The target was a bacterial DUF1871 family protein.

Target sequence: MDEEQIEKIMRVLSDWNPLGERAVSIDDLDGYRTEAIDMIFHFSMSHTFNNTLNIVRAILNEAFNLSLSKDECAEPSRKILEIIRNK

Starting minibinder sequence: SELAYLKLVVAFHKFQILRVPKVINRRKIQIAEEEAKGSNSPASKAILKELKKQIKELKAKLKQHKKDLKKWKKILKQYRKDNGIPPSAND

Here is the predicted structure of the unmutated complex.
Amino acid sequence: MDEEQIEKIMRVLSDWNPLGERAVSIDDLDGYRTEAIDMIFHFSMSHTFNNTLNIVRAILNEAFNLSLSKDECAEPSRKILEIIRNK
Amino acid sequence: SELAYLKLVVAFHKFQILRVPKVINRRKIQIAEEEAKGSNSPASKAILKELKKQIKELKAKLKQHKKDLKKWKKILKQYRKDNGIPPSAND
């Protein structure tokens, strides 16, 4: 697991901040680190499944009980996919 | 490599065992926040019911990851033995 990839994905998620104001009340958020790691695992294990958008959406909706749409996740997912592919 | 894949699967389940309790705790906090509103509305009751259902599902998911970790550790151990690869502290 590449620490540089984790930190880049955390930056994408933090800049987008899908939690909005709730982010300040989640004590263990740690800049979305757990979710970034979860995304890298799912992409790595699903190498035959090229659907980063659905992976990002599912991970965040489960982690935070959100109802993110595909449209909301589109640009962050594109950025995350570029980070994961650029080894 | 097959070794790298097996190590990845084992690491994935170890990670889920750490992650899922955090998600469960966040749902418990959401229940506490909803209860603190003091509403007895049908909407509030539906929110609480759904949150409790999600916790049950997350607990089942955690239990399944624990089972899968044992399974894949055994598979990895056998693969190392079959290929003359020494065990690792992470096994």
């Amino acid at each position: 697991m590449d620490e540089e990839q984790i930190e880049k994905i955390m930056r994408v998620l933090s800049d987008w901040n899908p939690l909005g104001e709730r982010a300040v009340s989640i004590d263990d958020l740690d800049g979305y680190r757990t979710e970034a790691i979860d995304m890298i695992f799912h992409f790595s294990m699903s190498h035959t499944f090229n659907n980063t958008l659905n992976i990002v959406r599912a991970i965040l909706n489960e982690a935070f009980n959100l109802s993110l749409s595909k449209d909301e996740c589109a640009e962050p997912s594109r950025k995350i996919l570029e980070i994961i592919r650029n080894k | 490599s097959e070794l790298a894949y097996l190590k990845l699967v084992v690491a994935f389940h170890k990670f889920q065992i750490l992650r899922v309790p955090k998600v469960i705790n966040r749902r418990k906090i959401q229940i506490a926040e909803e209860e603190a509103k003091g509403s007895n509305s049908p909407a509030s009751k539906a929110i609480l019911k759904e949150l409790k259902k999600q916790i049950k599902e997350l607990k089942a998911k955690l239990k399944q990851h624990k089972k899968d970790l044992k399974k894949w550790k055994k598979i990895l151990k056998q693969y190392r033995k079959d290929n003359g690869i020494p065990p690792s502290a992470n096994d």

Every structure and binding outcome described here came from computation rather than experiment.

## Mutant 1: positions 9 and 12

In simulations, V9→L with F12→L, in the binder's first helix, gave far less favorable predicted binding than the starting design, which was retained. No reliable pose emerged. V9 had only grazed target M45, whereas F12 had rested against target F41, H42 and M45, making the lost ring the likelier cause.

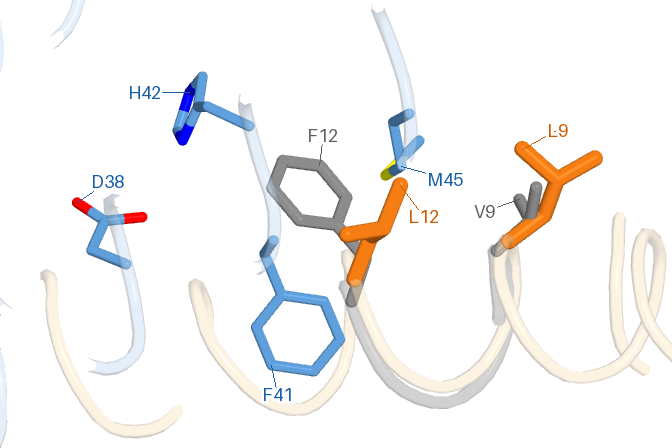
F12→L and V9→L on the earlier pose near target F41, H42 and M45, with old side chains gray, new ones orange and target residues blue. These views use one predicted model apiece and draw its polar contacts as dashes; the description keeps to bonds found in a majority of the models.

## Mutant 2: positions 12, 15 and 22

After F12→I, F15→W and K22→R, predicted affinity fell sharply, and the binder could not be placed confidently. F15 had lain against target T34, I37, D38 and F41. Tryptophan may have been too bulky there, though its effect was not isolated.

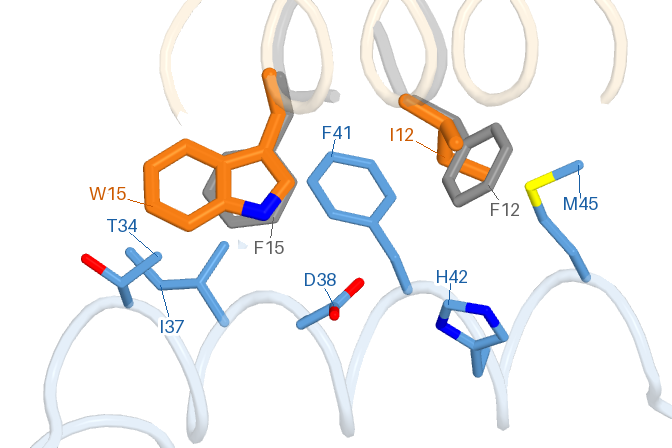
F12→I and F15→W on the earlier pose near target I37, F41 and M45.

## Mutant 3: positions 15, 19 and 61

For F15→Y, R19→Q and K61→A, computed binding was much lower, with no dependable pose. R19 had formed salt bridges with target D38 and E62, and second-helix K61 with the same E62. Removing both positive charges plausibly left those acids without partners.

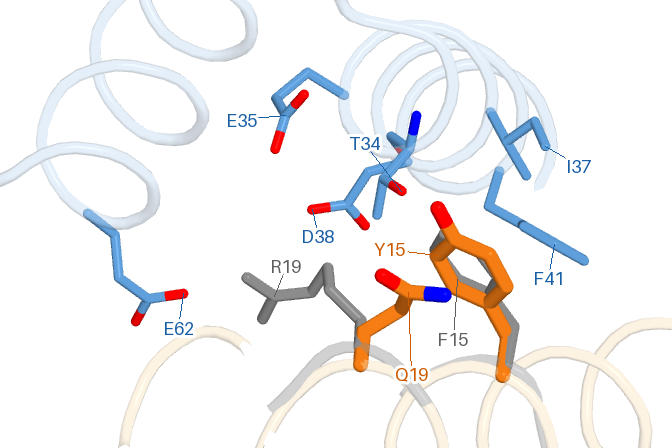
F15→Y and R19→Q on the earlier pose near target D38, F41 and E62.

## Mutant 4: positions 19, 26 and 30

The R19→Q, R26→N and Q30→R mutant was predicted to bind far less strongly than the starting design. Its placement was uncertain. R26 had paired with target D28 and E35, so two acid-binding arginines disappeared together. A new arginine where Q30 had hydrogen-bonded to target N65 apparently could not compensate.

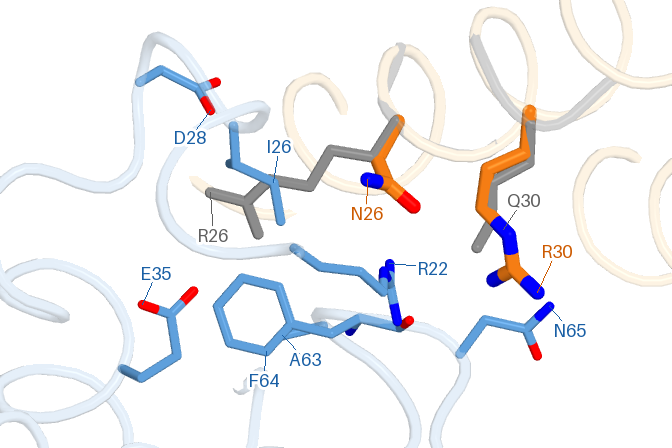
R26→N and Q30→R on the earlier pose near target D28, E35 and N65.

## Mutant 5: positions 15 and 27

In simulations, F15→Y with R27→K made predicted binding far less favorable. Y15 hydrogen-bonded to the backbone of target T34, while K27 kept the bond to target E62's backbone but lost contact with N65. Binder R26 gained contact with target I26, but its hydrogen bond to target A63's backbone vanished, as did Q30's to target N65. These losses may have outweighed the gains.

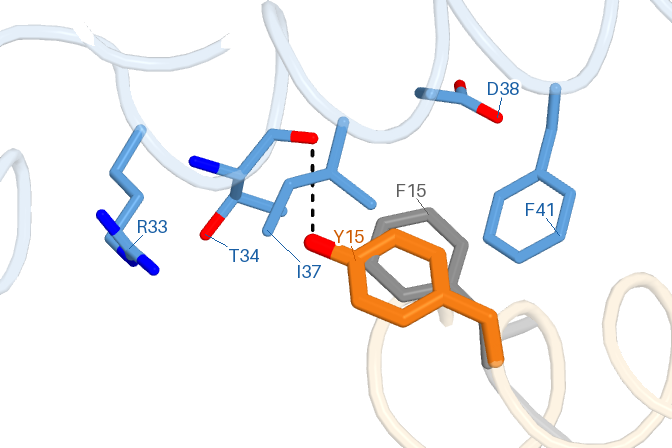
F15→Y near target T34, I37, D38 and F41.

## Mutant 6: positions 11, 12 and 16

After A11→G, F12→L and Q16→G, modelled affinity dropped steeply. The binder adopted a different pose, with L12 against target H42, A58 and I59. A11's contact with target F41 and Q16's hydrogen bond to target D38 were gone, and the glycines may also have loosened the helix.

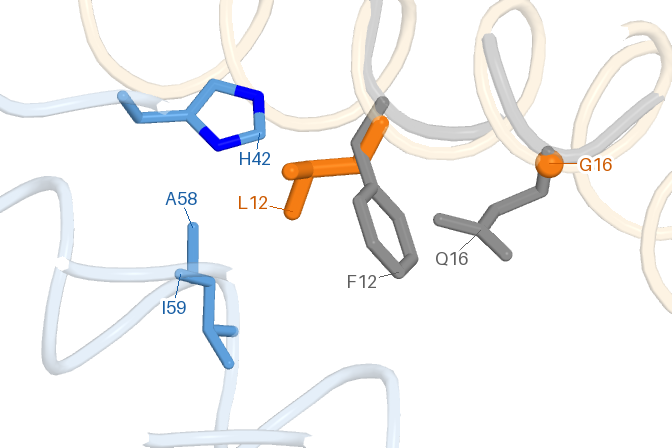
F12→L and Q16→G near target H42, A58 and I59, with the old binder overlaid on the new pose.

## Mutant 7: positions 16, 22 and 26

For Q16→Y, K22→F and R26→P, predicted binding was much lower, and no convincing complex formed. The swaps removed polar partners of target D38, T34, D28 and E35. Proline, lacking a backbone amide hydrogen, may also have disrupted the first helix.

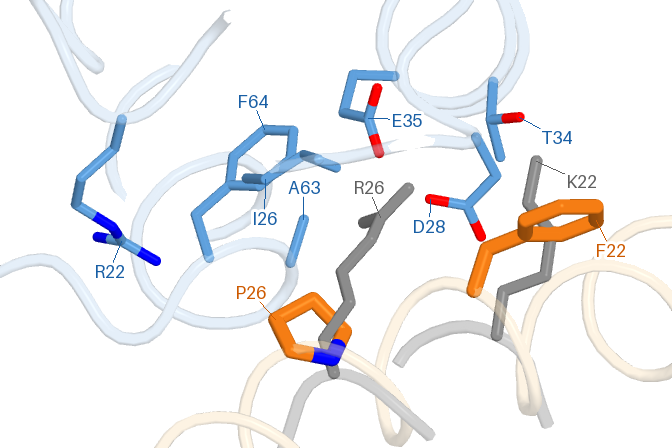
R26→P and K22→F on the earlier pose near target D28, T34 and E35.

## Mutant 8: positions 12 and 23

The F12→Y and V23→L mutant appeared in the model to bind far more weakly. In a changed pose, Y12 lay against target I59, E62 and A63, and L23 lacked valine's contact with target A63. The original site may have had little room for either larger residue.

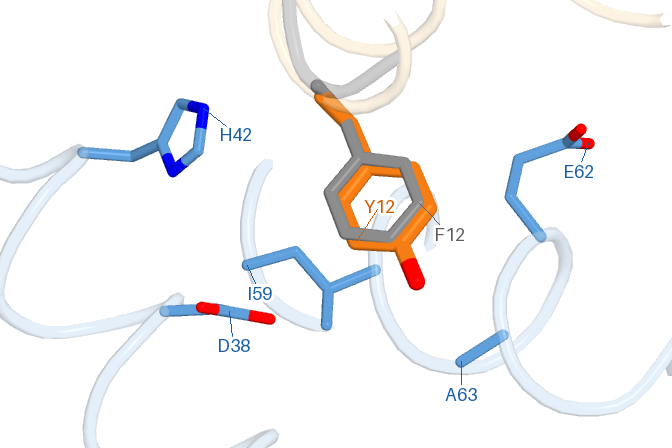
F12→Y near target I59, E62 and A63, with the old binder overlaid on the new pose.

## Mutant 9: positions 30 and 80

The Q30→M and R80→Y mutant was computed to bind about as favorably as the starting design, which remained the best design so far. M30 traded a hydrogen bond to target N65 for packing against it, perhaps an even exchange. Position 80, in the binder's second helix, had no lasting target contact before or after.

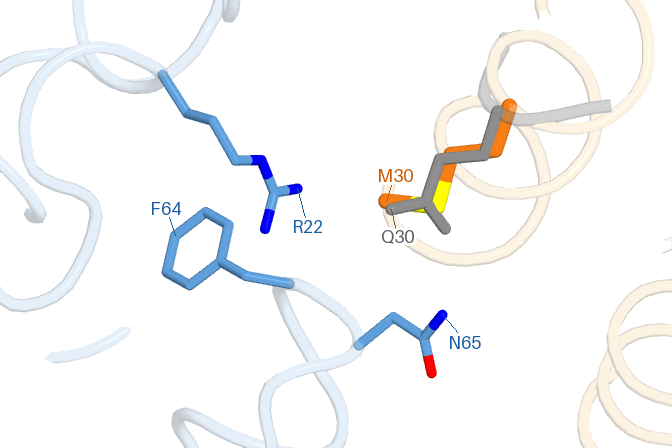
Q30→M near target R22, F64 and N65.

## Mutant 10: positions 12, 22 and 61

After F12→L, K22→R and K61→E, the binder showed a large predicted loss of affinity. L12 touched target F41 but no longer H42 or M45, and E61 replaced a salt bridge to target E62 with a nearby like charge. Both probably hurt, despite a new hydrogen bond from binder R22 to the backbone of target D28.

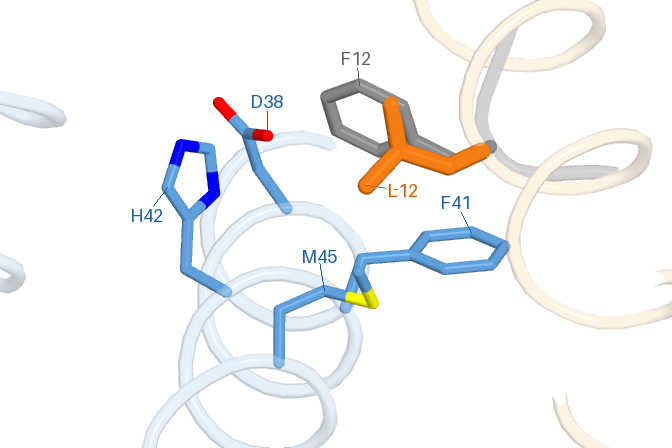
F12→L near target F41, H42 and M45.

## Mutant 11: positions 15 and 16

For F15→Y with Q16→K, computed binding was far lower. K16 turned a hydrogen bond with target D38 into a salt bridge, while Y15 bonded to target T34's backbone and stopped packing against D38. These contacts did not readily explain so large a loss, though partly burying a hydroxyl can be costly.

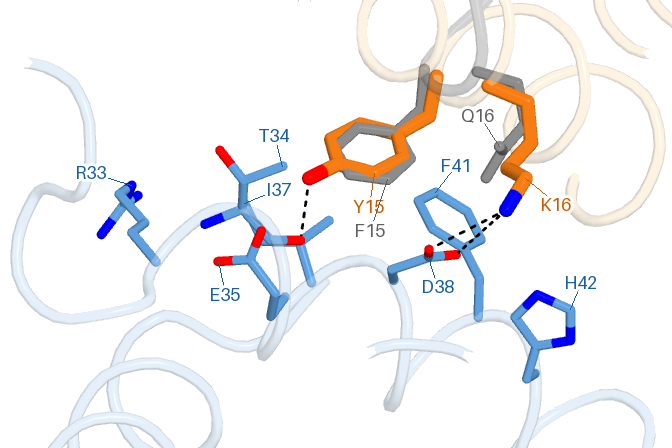
F15→Y and Q16→K near target T34, D38 and F41.

## Mutant 12: positions 74 and 77

The K74→A and K77→A mutant was predicted to bind much less strongly and had no trustworthy pose. Neither second-helix lysine had touched the target consistently, so contacts offered no explanation. Reduced positive charge or an effect on the fold was possible.

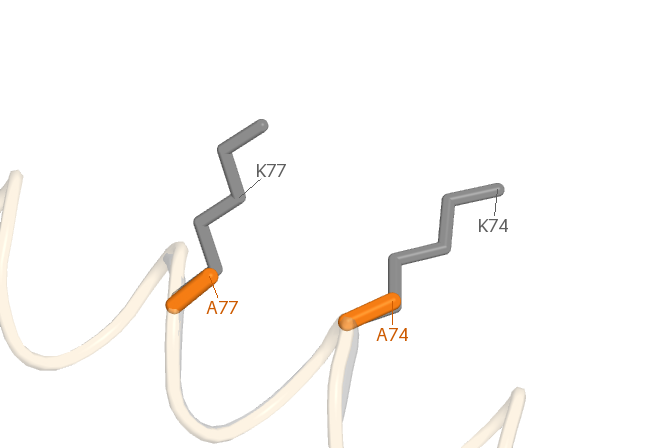
K74→A and K77→A on the earlier pose, with no target residue nearby.

## Mutant 13: positions 30, 43 and 88

The Q30→M, A43→E and S88→N mutant was predicted to bind more favorably than the starting design, becoming the best design so far and the basis for further swaps. M30 again packed against target N65, while binder E43 (second helix) and N88 (a loop) made no persistent target contact. Since mutant 9 had carried Q30→M without benefit, methionine alone could not be credited.

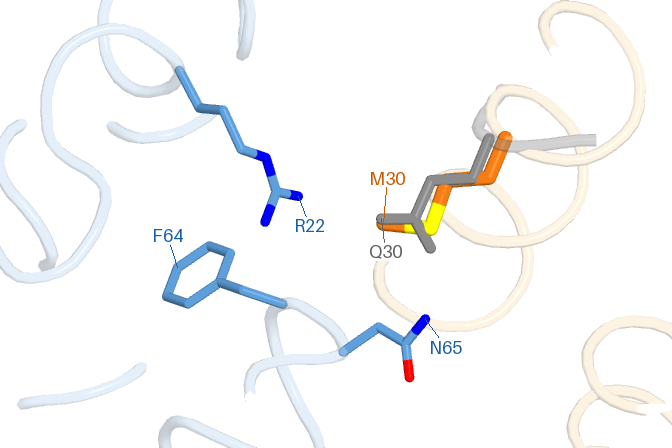
Q30→M near target R22, F64 and N65.

## Mutant 14: positions 16, 26 and 54

After Q16→K, R26→Y and Q54→A, predicted affinity fell far below that of mutant 13. Y26 lay against target I26 and F64 but could not replace arginine's salt bridges, and A54 lost the hydrogen bond to target N65. K16 paired with target D38, while binder R19 switched from target E62 to E35. The disturbed charge network probably contributed.

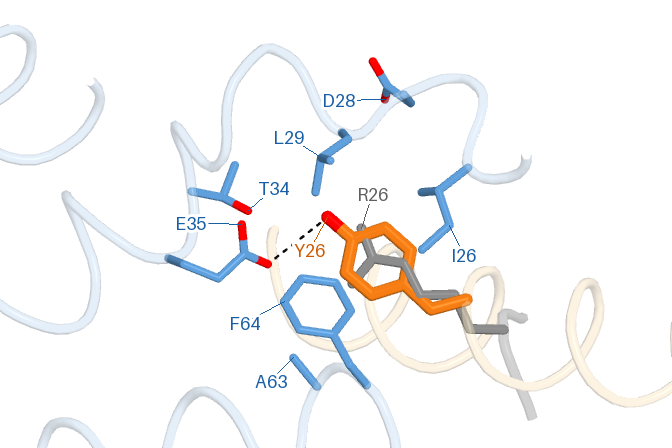
R26→Y near target I26, D28, E35 and F64.

## Mutant 15: positions 30 and 33

For M30→Q with E33→A, modelled binding was much lower. The restored glutamine did not regain its bond to target N65, and binder position 33 held no steady contact either way. Binder Q54 also lost target N65, and L8 lost target M45, suggesting a subtle shift that either swap could have caused.

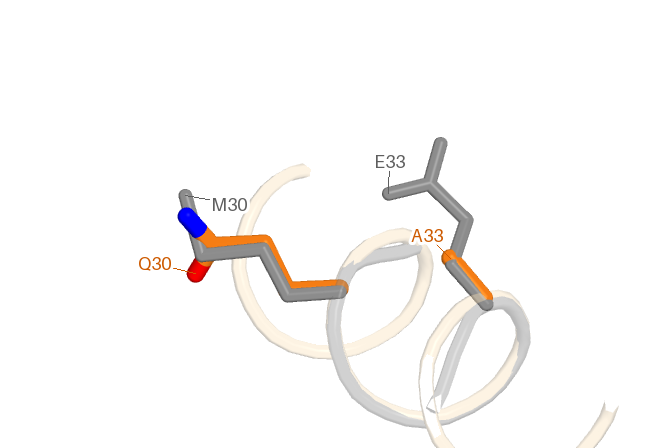
M30→Q and E33→A, with the old binder overlaid on the new pose and no target residue nearby.

## Mutant 16: positions 11, 27 and 30

The A11→R, R27→Y and M30→I mutant was computed to bind far more weakly, without a reliable pose. Arginine may have crowded target F41, where A11 had fitted. The other swaps replaced two first-helix residues that had leaned on target N65.

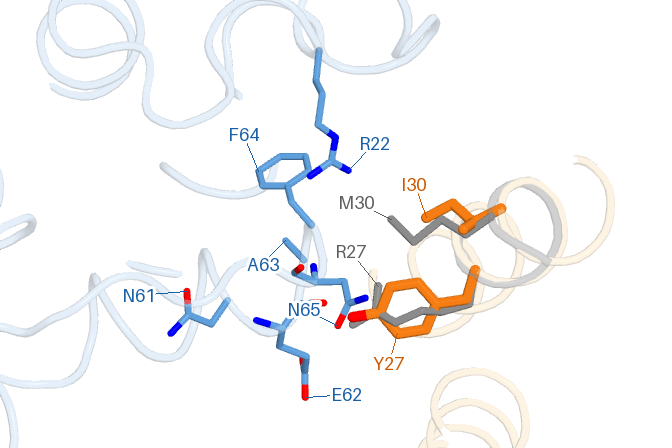
R27→Y and M30→I on the earlier pose near target E62 and N65.

## Mutant 17: positions 8, 12 and 15

In simulations, the L8→K, F12→L and F15→L mutant was predicted to bind far less favorably, and its placement was unresolved. All three original residues had gathered around target F41. Adding a charge and removing both rings probably undermined that hydrophobic cluster.

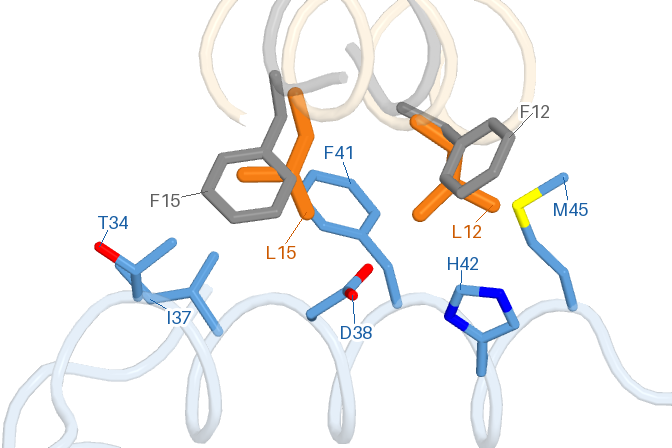
F15→L and F12→L on the earlier pose near target I37, F41 and M45.

## Mutant 18: positions 8 and 16

After L8→R and Q16→R, expected affinity dropped sharply. R8 hydrogen-bonded to target S44 and the I40 backbone, and R16 paired with target D38 and E62. However, binder F12 lost target M45 and R19 lost target E62, so the new contacts seemed to come at the expense of existing ones.

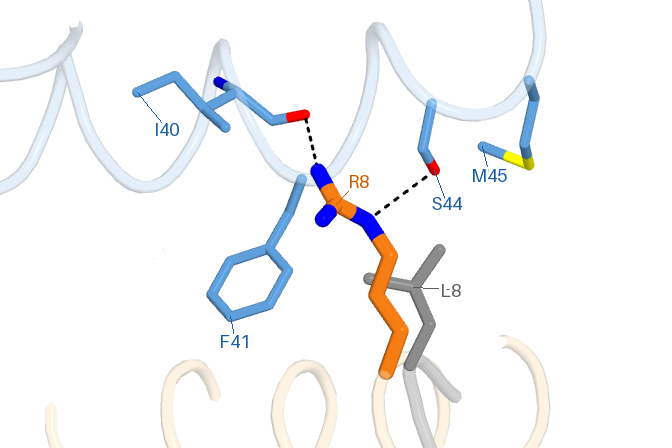
L8→R near target I40, F41, S44 and M45.

## Mutant 19: positions 7 and 35

For K7→R with E35→K, both in the binder's first helix, predicted binding was higher than for mutant 13, and both swaps were kept. Neither position steadily touched the target before or after, leaving the gain unexplained by contacts. A more positive binder may have suited the acidic site.

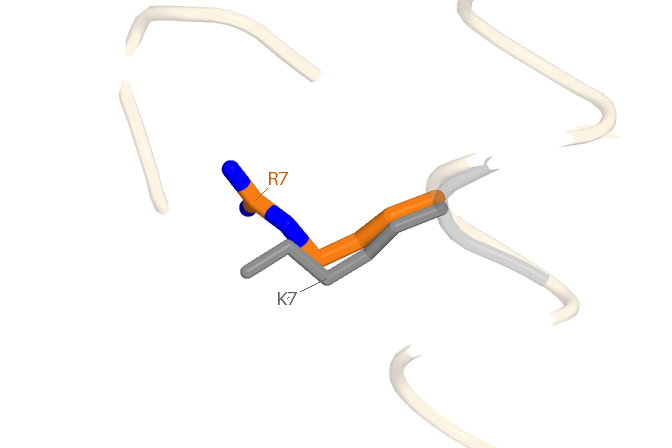
K7→R, with no target residue nearby.

## What the predictions favored

Mutant 19 was the best design overall, carrying K7→R, Q30→M, E35→K, A43→E and S88→N. It had a confidently modelled interface and was predicted to bind far better than the starting design.

Final sequence: SELAYLRLVVAFHKFQILRVPKVINRRKIMIAEEKAKGSNSPESKAILKELKKQIKELKAKLKQHKKDLKKWKKILKQYRKDNGIPPNAND

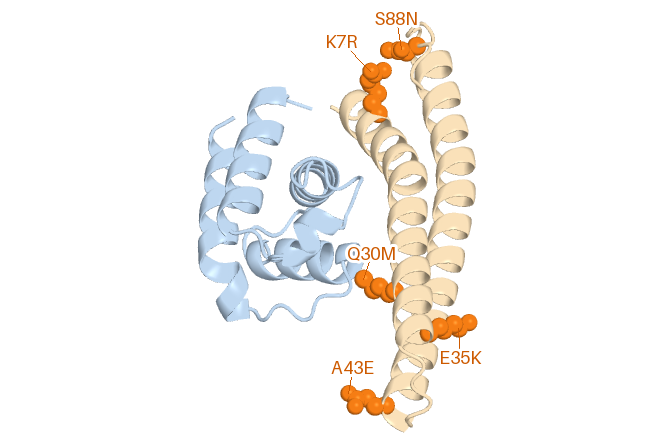
The final complex, with the target pale blue, the binder pale orange and side chains changed from the start as orange spheres.

The predictions favored a hydrophobic face around target F41, made of binder L8, a small A11, and phenylalanines at 12 and 15. The target's acids were best met by binder R19 (to D38 and E62), R26 (to D28 and E35) and K61 (to E62), with neutral Q16 hydrogen-bonding to target D38. Binder K22 bonded to target T34, nonpolar V23 and L58 covered target E62 and A63 between them, and binder R27, M30 and Q54 surrounded target N65.

The predictions disfavored mutants that replaced either phenylalanine, even with tyrosine, put a charge at binder position 8 or 16, introduced glycine or proline into the first helix, or removed the positive charges facing the acids or at 74 and 77. Because swaps always came in groups, these position-level preferences remained inferences. Extra hydrogen bonds or salt bridges did not ensure better predicted binding; the gains came with the central contacts preserved and changes made at the edge of the interface or beyond it.